# Substitution by substitution: a minibinder for a sigma-70 region 4 protein

The target was an RNA polymerase sigma-70 region 4 domain-containing protein from Micrococcaceae, and the sequence used may represent just one domain of it.

Target sequence: MTLHVTAVRDGRFWFVTSDDIENFYTQARNLAEIPVMARDLASQLTGRPESDFNVEVSIDTPEVTAHLLEAAALAAKAEELKAESARERRAAALVLRRQGVTVRDIGTVLGVSHQRAQQLVSR

The binder was a helical miniprotein of 68 residues.

Starting sequence: SLEEIAKAIREEAKKIIESNDKEALFEFHEDLRKVLKALREAGVGDLKEIAKAVSIAYSEVFRALRKQ

Structure prediction before any mutation:
């Protein structure tokens, strides 16, 4: 049986609940103990052996989650800015190519290898 | 007896709430859990109703401490 538990931090301990079994409330000192504590309580409340339960832990940490979402948003913005920068470098290379500048000299102006300069002007 | 155990639990819960001591709650609940586990492993009867009562009492004390 899969047993879904939710862990909430309270002081130095975790408070562990589940909606899968009535009156399911227990505790743990650390996250690693949660499956053990949950199986013990589930066995006590149902009379089934502890081995019958597979524990899936959800951690209720909204402040941590908010920071992780903001970090992901910033990473996505950074990828967009990198793409914009790449487009501007290609545009600069193409201006020089239209003026008849050699690929070698384009690389010098842009501060890249002539192989990189070739890539910029060939697409 | 079950009644004597329930009275002892309620008296200890009252002390924990009055002292606002979350660590005392954790240790008391741990002690009860270990006793119930040992009794179940020794084959002492059907302990499901006692386990339910302990779980409910624990959650009630926990919530009382959070309100403080």
């Amino acid at each position: 049986m899969t047993l879904h538990v939710t862990a909430v931090r309270d002081g130095r301990f975790w408070f562990v609940t589940s909606d899968d079994i009535e009156n399911f409330y227990t505790q743990a000192r650390n996250l690693a103990e949660i499956p053990v504590m949950a199986r013990d309580l589930a066995s006590q409340l149902t009379g089934r052996p502890e081995s019958d339960f597979n524990v899936e832990v959800s951690i209720d940490t909204p402040e941590v989650t908010a920071h992780l979402l903001e970090a992901a948003a910033l990473a996505a913005k950074a990828e967009e800015l990198k793409a914009e920068s790449a487009r501007e470098r290609r545009a600069a290379a193409l201006v020089l190519r239209r003026q008849g500048v050699t690929v070698r000299d384009i690389g010098t102006v842009l501060g890249v290898s002539h192989q990189r300069a070739q890539q910029l002007v060939s697409r | 007896s079950l009644e004597e155990i329930a009275k002892a639990i309620r008296e200890e819960a009252k002390k924990i709430i009055e002292s606002n001591d979350k660590e005392a709650l954790f240790e008391f609940h741990e002690d009860l859990r270990k006793v119930l586990k040992a009794l179940r492993e020794a084959g002492v009867g059907d302990l499901k109703e006692i386990a339910k009562a302990v779980s409910i009492a624990y959650s009630e004390v926990f919530r009382a401490l959070r309100k403080q």

The target's site spanned strands and a helix. The strands presented the aromatic rings of F13, F15 and Y25 among the polar D10, T26 and Q27, with N23 and R29 in adjoining loops. The target's helix contributed M37, D40, Q44, L45 and T46. The binder's second and third helices lay against this surface.

All structures and effects on binding described here were predicted computationally, and none was measured in a laboratory. Each design was made from the current lead, initially the starting sequence, and compared with it. Substituted positions always belong to the binder.

## 1. Positions 26 and 56

Changing F to E at position 26 and I to A at position 56 was computed to be strongly unfavorable. Binder F26 had rested against target F13, Q27, A28 and R29, and binder I56 against target N23. With a charge replacing the ring and a methyl replacing the branched chain, the binder could not be placed reliably. Lost packing was a plausible cause, though neither substitution was tested alone.

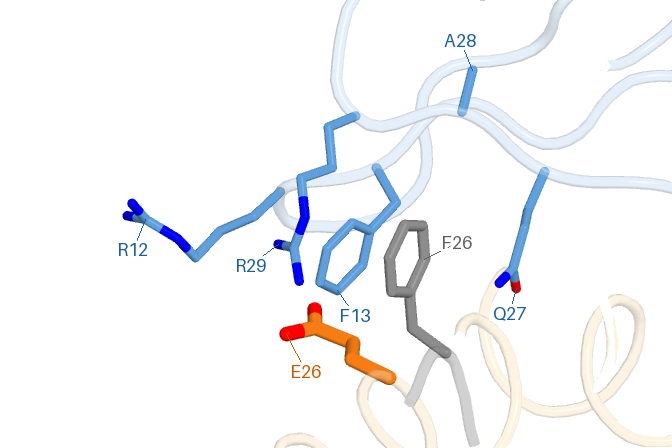
F to E at position 26 is laid onto the earlier pose, with the old side chain gray, the new one orange and target R12, F13, Q27, A28 and R29 blue. The close-ups each come from a single predicted structure, whose polar contacts are dashed; the text counts only contacts that most of the models share.

## 2. Position 29

With H to L at position 29, predicted affinity was much lower. Binder H29 had contacted target T26 and Q27 and formed a hydrogen bond with the latter. Leucine has comparable bulk but cannot hydrogen-bond through its side chain, and no trustworthy complex emerged. This suggested that the position needed histidine's polarity or flat shape.

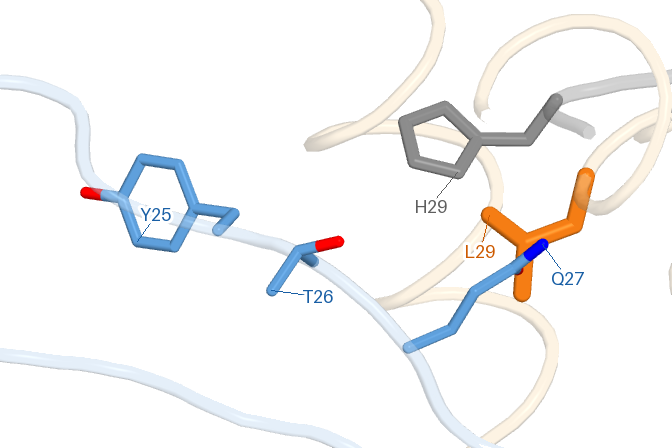
H to L at position 29 is superimposed on the earlier pose beside target Y25, T26 and Q27.

## 3. Positions 26 and 40

The design with F to H at position 26 and R to E at position 40 underperformed badly in silico. Its placement on the target was uncertain. Histidine offered target F13 a smaller, more polar ring, while glutamate reversed the charge of a side chain that had lain against target Q44, near the acidic target D40. Either substitution could have been responsible.

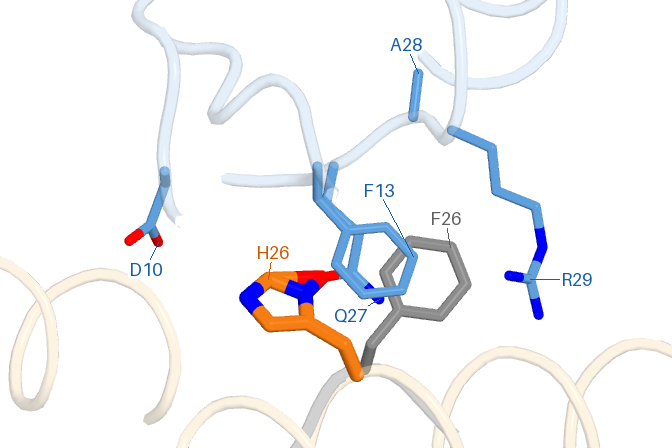
F to H at position 26 is shown with target D10, F13, Q27, A28 and R29.

## 4. Positions 26 and 55

Substituting F to R at position 26 and S to N at position 55 was predicted to weaken binding greatly. Binder S55 had hydrogen-bonded to the backbone of target N23 and Y25, a close approach that the longer asparagine might not allow. Arginine at position 26 would also bring positive charge near target R29. Both explanations remained tentative because the modelled arrangement was unreliable.

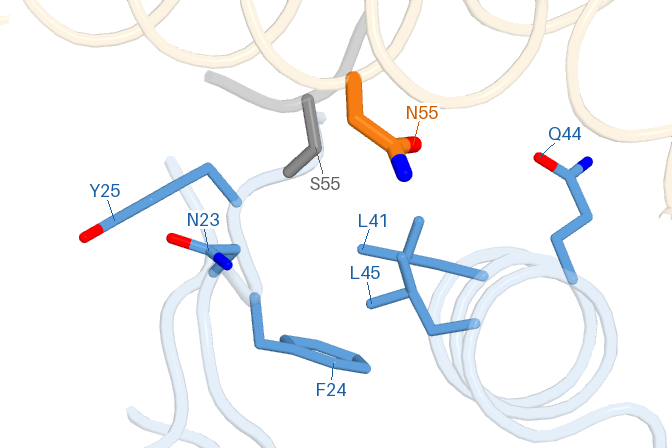
S to N at position 55 is overlaid on the earlier pose among target N23, F24, Y25, L41, Q44 and L45.

## 5. Position 58

After Y to Q at position 58, the modelled interface deteriorated sharply. Binder Y58 had stretched across target F15, Y25, T26 and Q27, with a hydrogen bond to Q27. Glutamine can also form hydrogen bonds, yet it yielded no convincing binding mode, which pointed to the broad aromatic surface as the important feature.

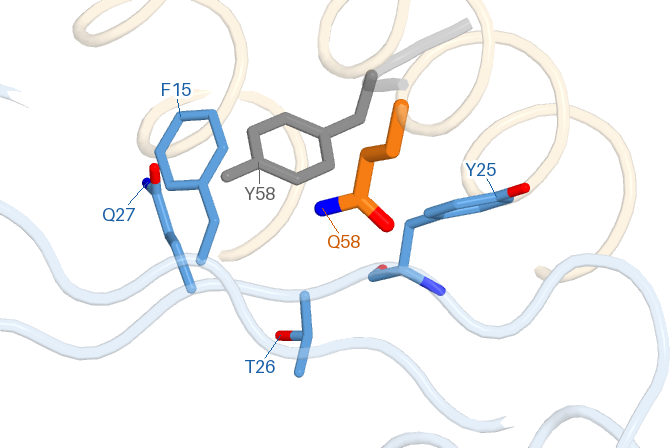
Y to Q at position 58 appears with target F15, Y25, T26 and Q27.

## 6. Position 62

Changing F to Y at position 62 was computed to be favorable. The ring kept its contacts with target D10 and F15, reached target F13 and gained a hydrogen bond to D10. Elsewhere, binder E23 formed a salt bridge with target R29, and binder E30 a hydrogen bond with target Q27. Tyrosine plausibly suited a spot where aromatic surface bordered a carboxylate, although the gain could not be assigned to any one contact. This design became the current lead.

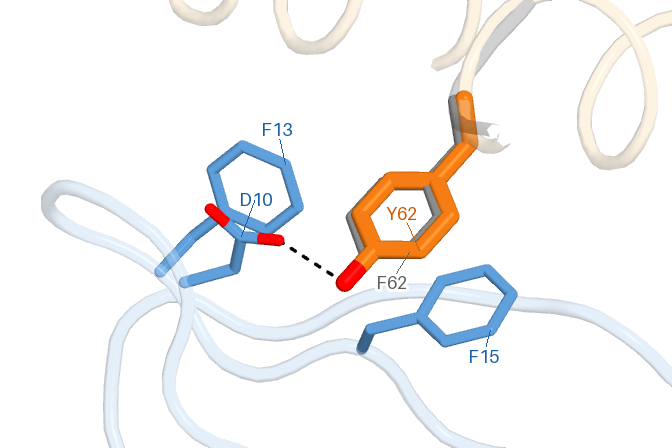
F to Y at position 62 is shown beside target D10, F13 and F15.

## 7. Position 26

With F to Y at position 26, predicted affinity was far lower. The new ring still met target F13, Q27 and R29, and the backbone hydrogen bond to Q27 survived, but contact with target A28 disappeared. Binder E30, K37 and Y62 also lost their links to target Q27, D40 and F13, respectively. The extra hydroxyl may have fitted poorly and shifted the interface, though these changes only partly explained so large a decline.

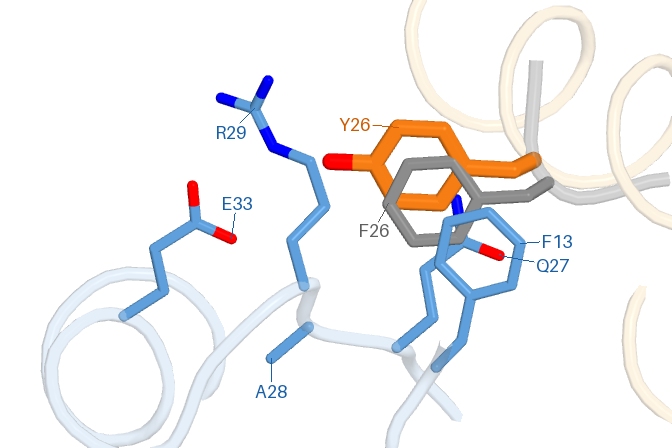
F to Y at position 26 is drawn with target F13, Q27, A28, R29 and E33.

## 8. Position 56

Substituting I to V at position 56 was computed to be roughly neutral. Valine touched target N23 as isoleucine had, so the additional carbon appeared dispensable. A salt bridge between binder R40 and target E50 vanished at no evident cost. The current lead kept I56.

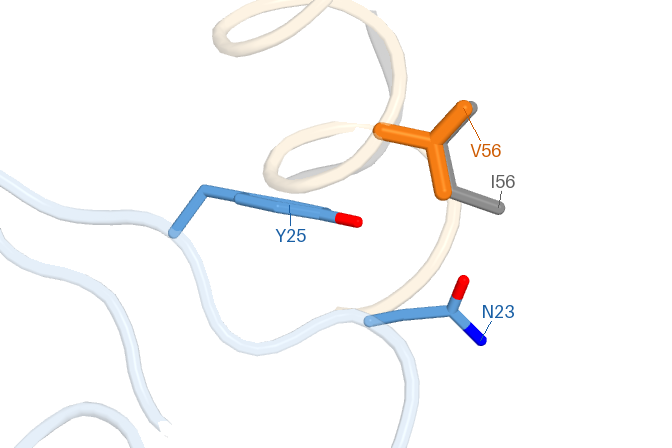
I to V at position 56 appears next to target N23 and Y25.

## 9. Position 59

The design with S to A at position 59 performed about as well as the current lead in silico. Alanine preserved the contact with target Y25, suggesting that the serine hydroxyl was unnecessary. Binder Y58 and Y62 lost their hydrogen bonds to target Q27 and D10, while binder E23 and H29 gained packing against target F13 and T26. These shifts either balanced out or mattered little, and the substitution was not retained.

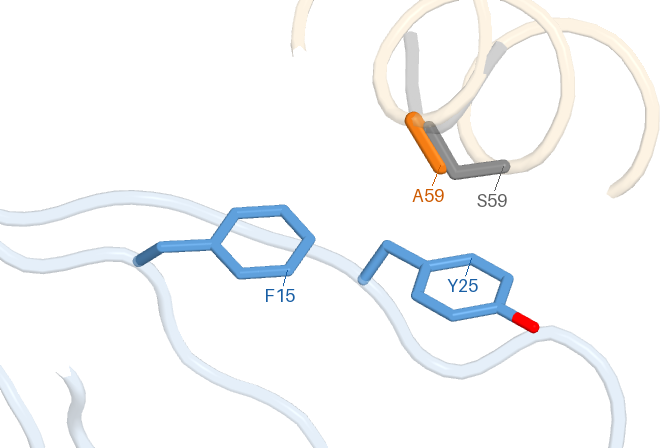
S to A at position 59 is shown with target F15 and Y25.

## 10. Positions 23 and 63

Combining E to Y at position 23 with R to Q at position 63 was predicted to weaken binding. Position 23 exchanged its salt bridge with target R29 for packing against target F13, and binder E30 lost its hydrogen bond to target Q27. Position 63 only grazed the target, at Y25 before and F15 afterward. The lost charge pair was therefore the likelier explanation, although it was not isolated.

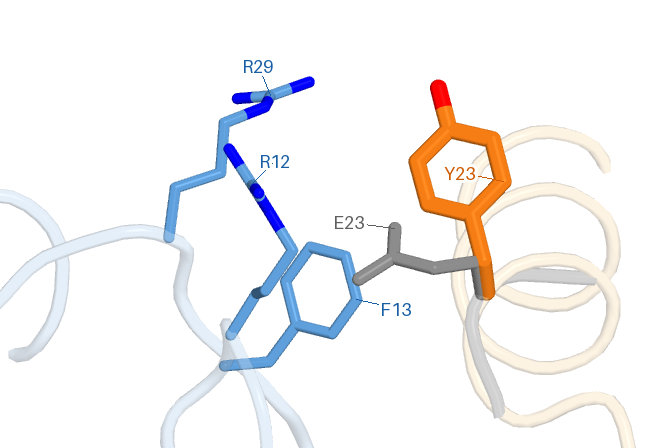
E to Y at position 23 is drawn beside target R12, F13 and R29.

## 11. Positions 26 and 48

With F to E at position 26 and K to T at position 48, the modelled interface deteriorated severely. Binder K48 had reached target L45 and T46, which might be harder for the short threonine. As in design 1, removing the ring that faced target F13 in favor of glutamate coincided with an unresolved binding geometry. That repetition cast suspicion on position 26 without clearing position 48.

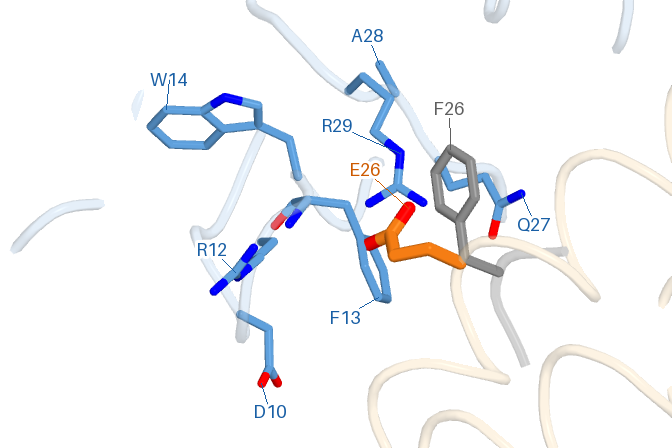
F to E at position 26 is laid onto the earlier pose amid target residues including F13, Q27, A28 and R29.

## 12. Positions 36 and 48

The design with L to Q at position 36 and K to S at position 48 underperformed in silico. Binder L36 had only brushed target Q44, whereas glutamine hydrogen-bonded to it. Serine replaced lysine's packing against target L45 and T46 with a hydrogen bond to the L45 backbone. However, binder K22 and E23 lost their salt bridges to target D10 and R29, and binder F26 lost contact with target A28. New hydrogen bonds must compete with water, and these apparently did not repay the losses.

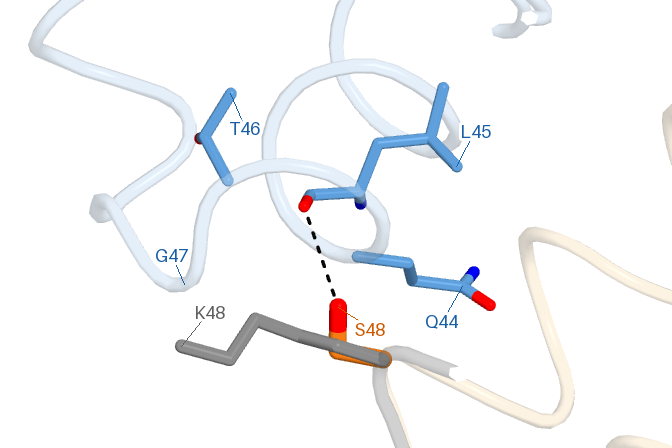
K to S at position 48 appears with target Q44, L45, T46 and G47.

## 13. Positions 40 and 58

Changing R to F at position 40 and Y to H at position 58 was computed to be highly unfavorable. In the current lead, binder R40 paired with target D40 and E50, hydrogen-bonded to target S43 and leaned on target Q44. Phenylalanine could not supply those polar interactions, and histidine at position 58 would cover less of the target's strands than tyrosine. The complex was too uncertain to distinguish these possibilities.

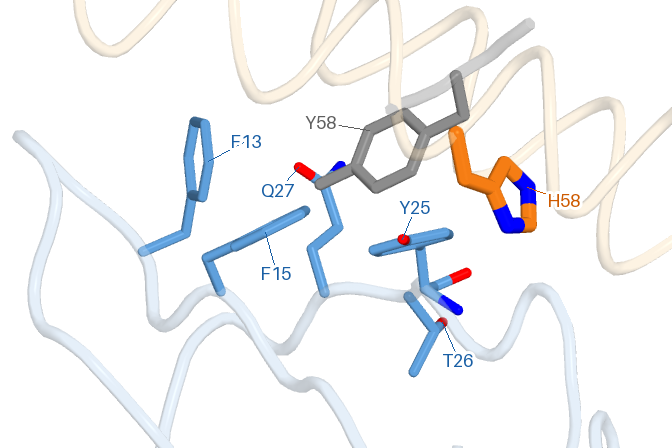
Y to H at position 58 is shown among target F13, F15, Y25, T26 and Q27.

## 14. Positions 22 and 38

The design with K to W at position 22 and A to S at position 38 outperformed the current lead in silico. Tryptophan gave up lysine's salt bridge to target D10 but spread over target D10, G11 and F13. Binder H29 regained contact with target T26, while binder K37 lost its salt bridges to target D40 and E50. Position 38 had no consistent target contact in either form, so the large indole ring was the more plausible, though unproven, contributor. Both substitutions joined Y62 in the current lead.

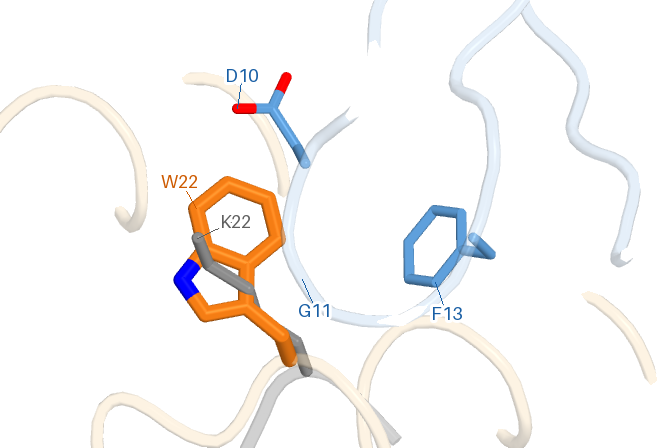
K to W at position 22 is drawn with target D10, G11 and F13.

## 15. Positions 26 and 56

After F to I at position 26 and I to L at position 56, predicted affinity was lower. Binder I26 kept the contact with target F13 and the backbone hydrogen bond to target Q27, but no longer packed against target Q27, A28 or R29. Binder L56 still met target N23, and the salt bridge to target R29 passed from binder E23 to E30. Isoleucine seemed to replace only part of the phenyl ring's surface, although an effect of position 56 could not be excluded.

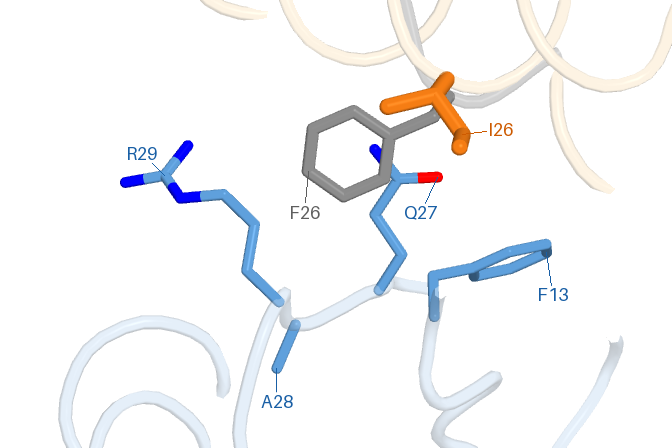
F to I at position 26 appears beside target F13, Q27, A28 and R29.

## 16. Positions 23 and 58

Substituting E to V at position 23 and Y to Q at position 58 was predicted to weaken binding drastically. Binder E23 had touched target R12 and paired with target R29, a charge interaction unavailable to valine. No dependable pose was found. Glutamine at position 58 had done similar harm alone in design 5, so losing the ring over target F15 and Y25 was probably sufficient.

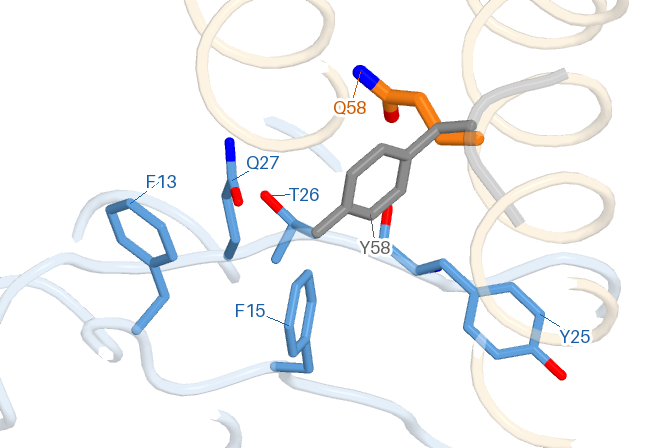
Y to Q at position 58 is shown with target F13, F15, Y25, T26 and Q27.

## 17. Positions 47 and 59

With L to F at position 47 and S to G at position 59, the modelled interface improved. Binder L47 had made no lasting target contact, whereas phenylalanine settled against target Q44. Glycine only skimmed target Y25, where serine had packed. Binder R40 gained hydrogen bonds to target S43, including its backbone, while binder K48 lost contact with target L45. A closer fit along the target's helix may have explained the gain, but the substitutions were not separated. Both were carried forward.

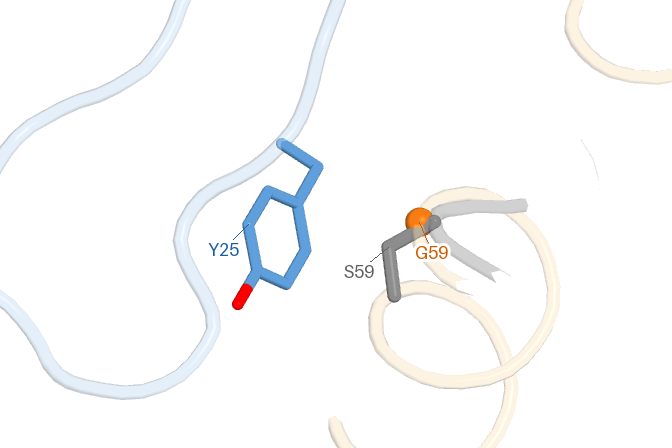
S to G at position 59 is drawn next to target Y25.

## The resulting binder

Design 17 was the best overall, with far higher predicted affinity than the starting binder. It carried K to W at position 22, A to S at position 38, L to F at position 47, S to G at position 59 and F to Y at position 62, and its interface was predicted with confidence.

Final sequence: SLEEIAKAIREEAKKIIESNDWEALFEFHEDLRKVLKSLREAGVGDFKEIAKAVSIAYGEVYRALRKQ

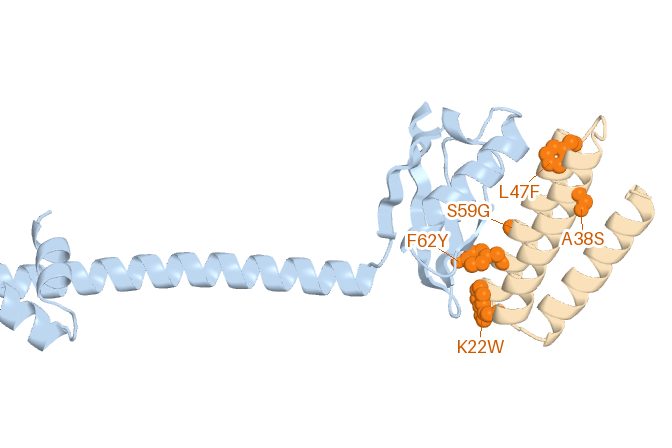
The whole final complex is shown with the target pale blue, the binder pale orange and the side chains that differ from the start as orange spheres.

## What this target wants from a binder

The predictions favored rings laid across the target's strands, with hydrogen bonds converging on target Q27. Binder F26, H29 and Y58 formed this core. Every design that replaced F26 was computed to be unfavorable, even with tyrosine as the sole substitution. Leucine at position 29 and glutamine at position 58 were likewise choices to avoid.

Around the core, the predictions favored tyrosine at position 62, beside target D10 and F15. They also favored the designs that introduced tryptophan at position 22, against target F13, and phenylalanine at position 47, against target Q44, although each arrived with another substitution. Position 56 tolerated valine, and position 59 accommodated the small side chains tried there.

More tentatively, since the evidence came from paired substitutions, the predictions favored keeping an acid at position 23 for target R29, arginine at position 40 and lysine at position 48 along the target's helix, and serine at position 55 against the target's backbone. They favored extending aromatic packing around an intact core, and gave no support to trading that core for smaller or more polar side chains.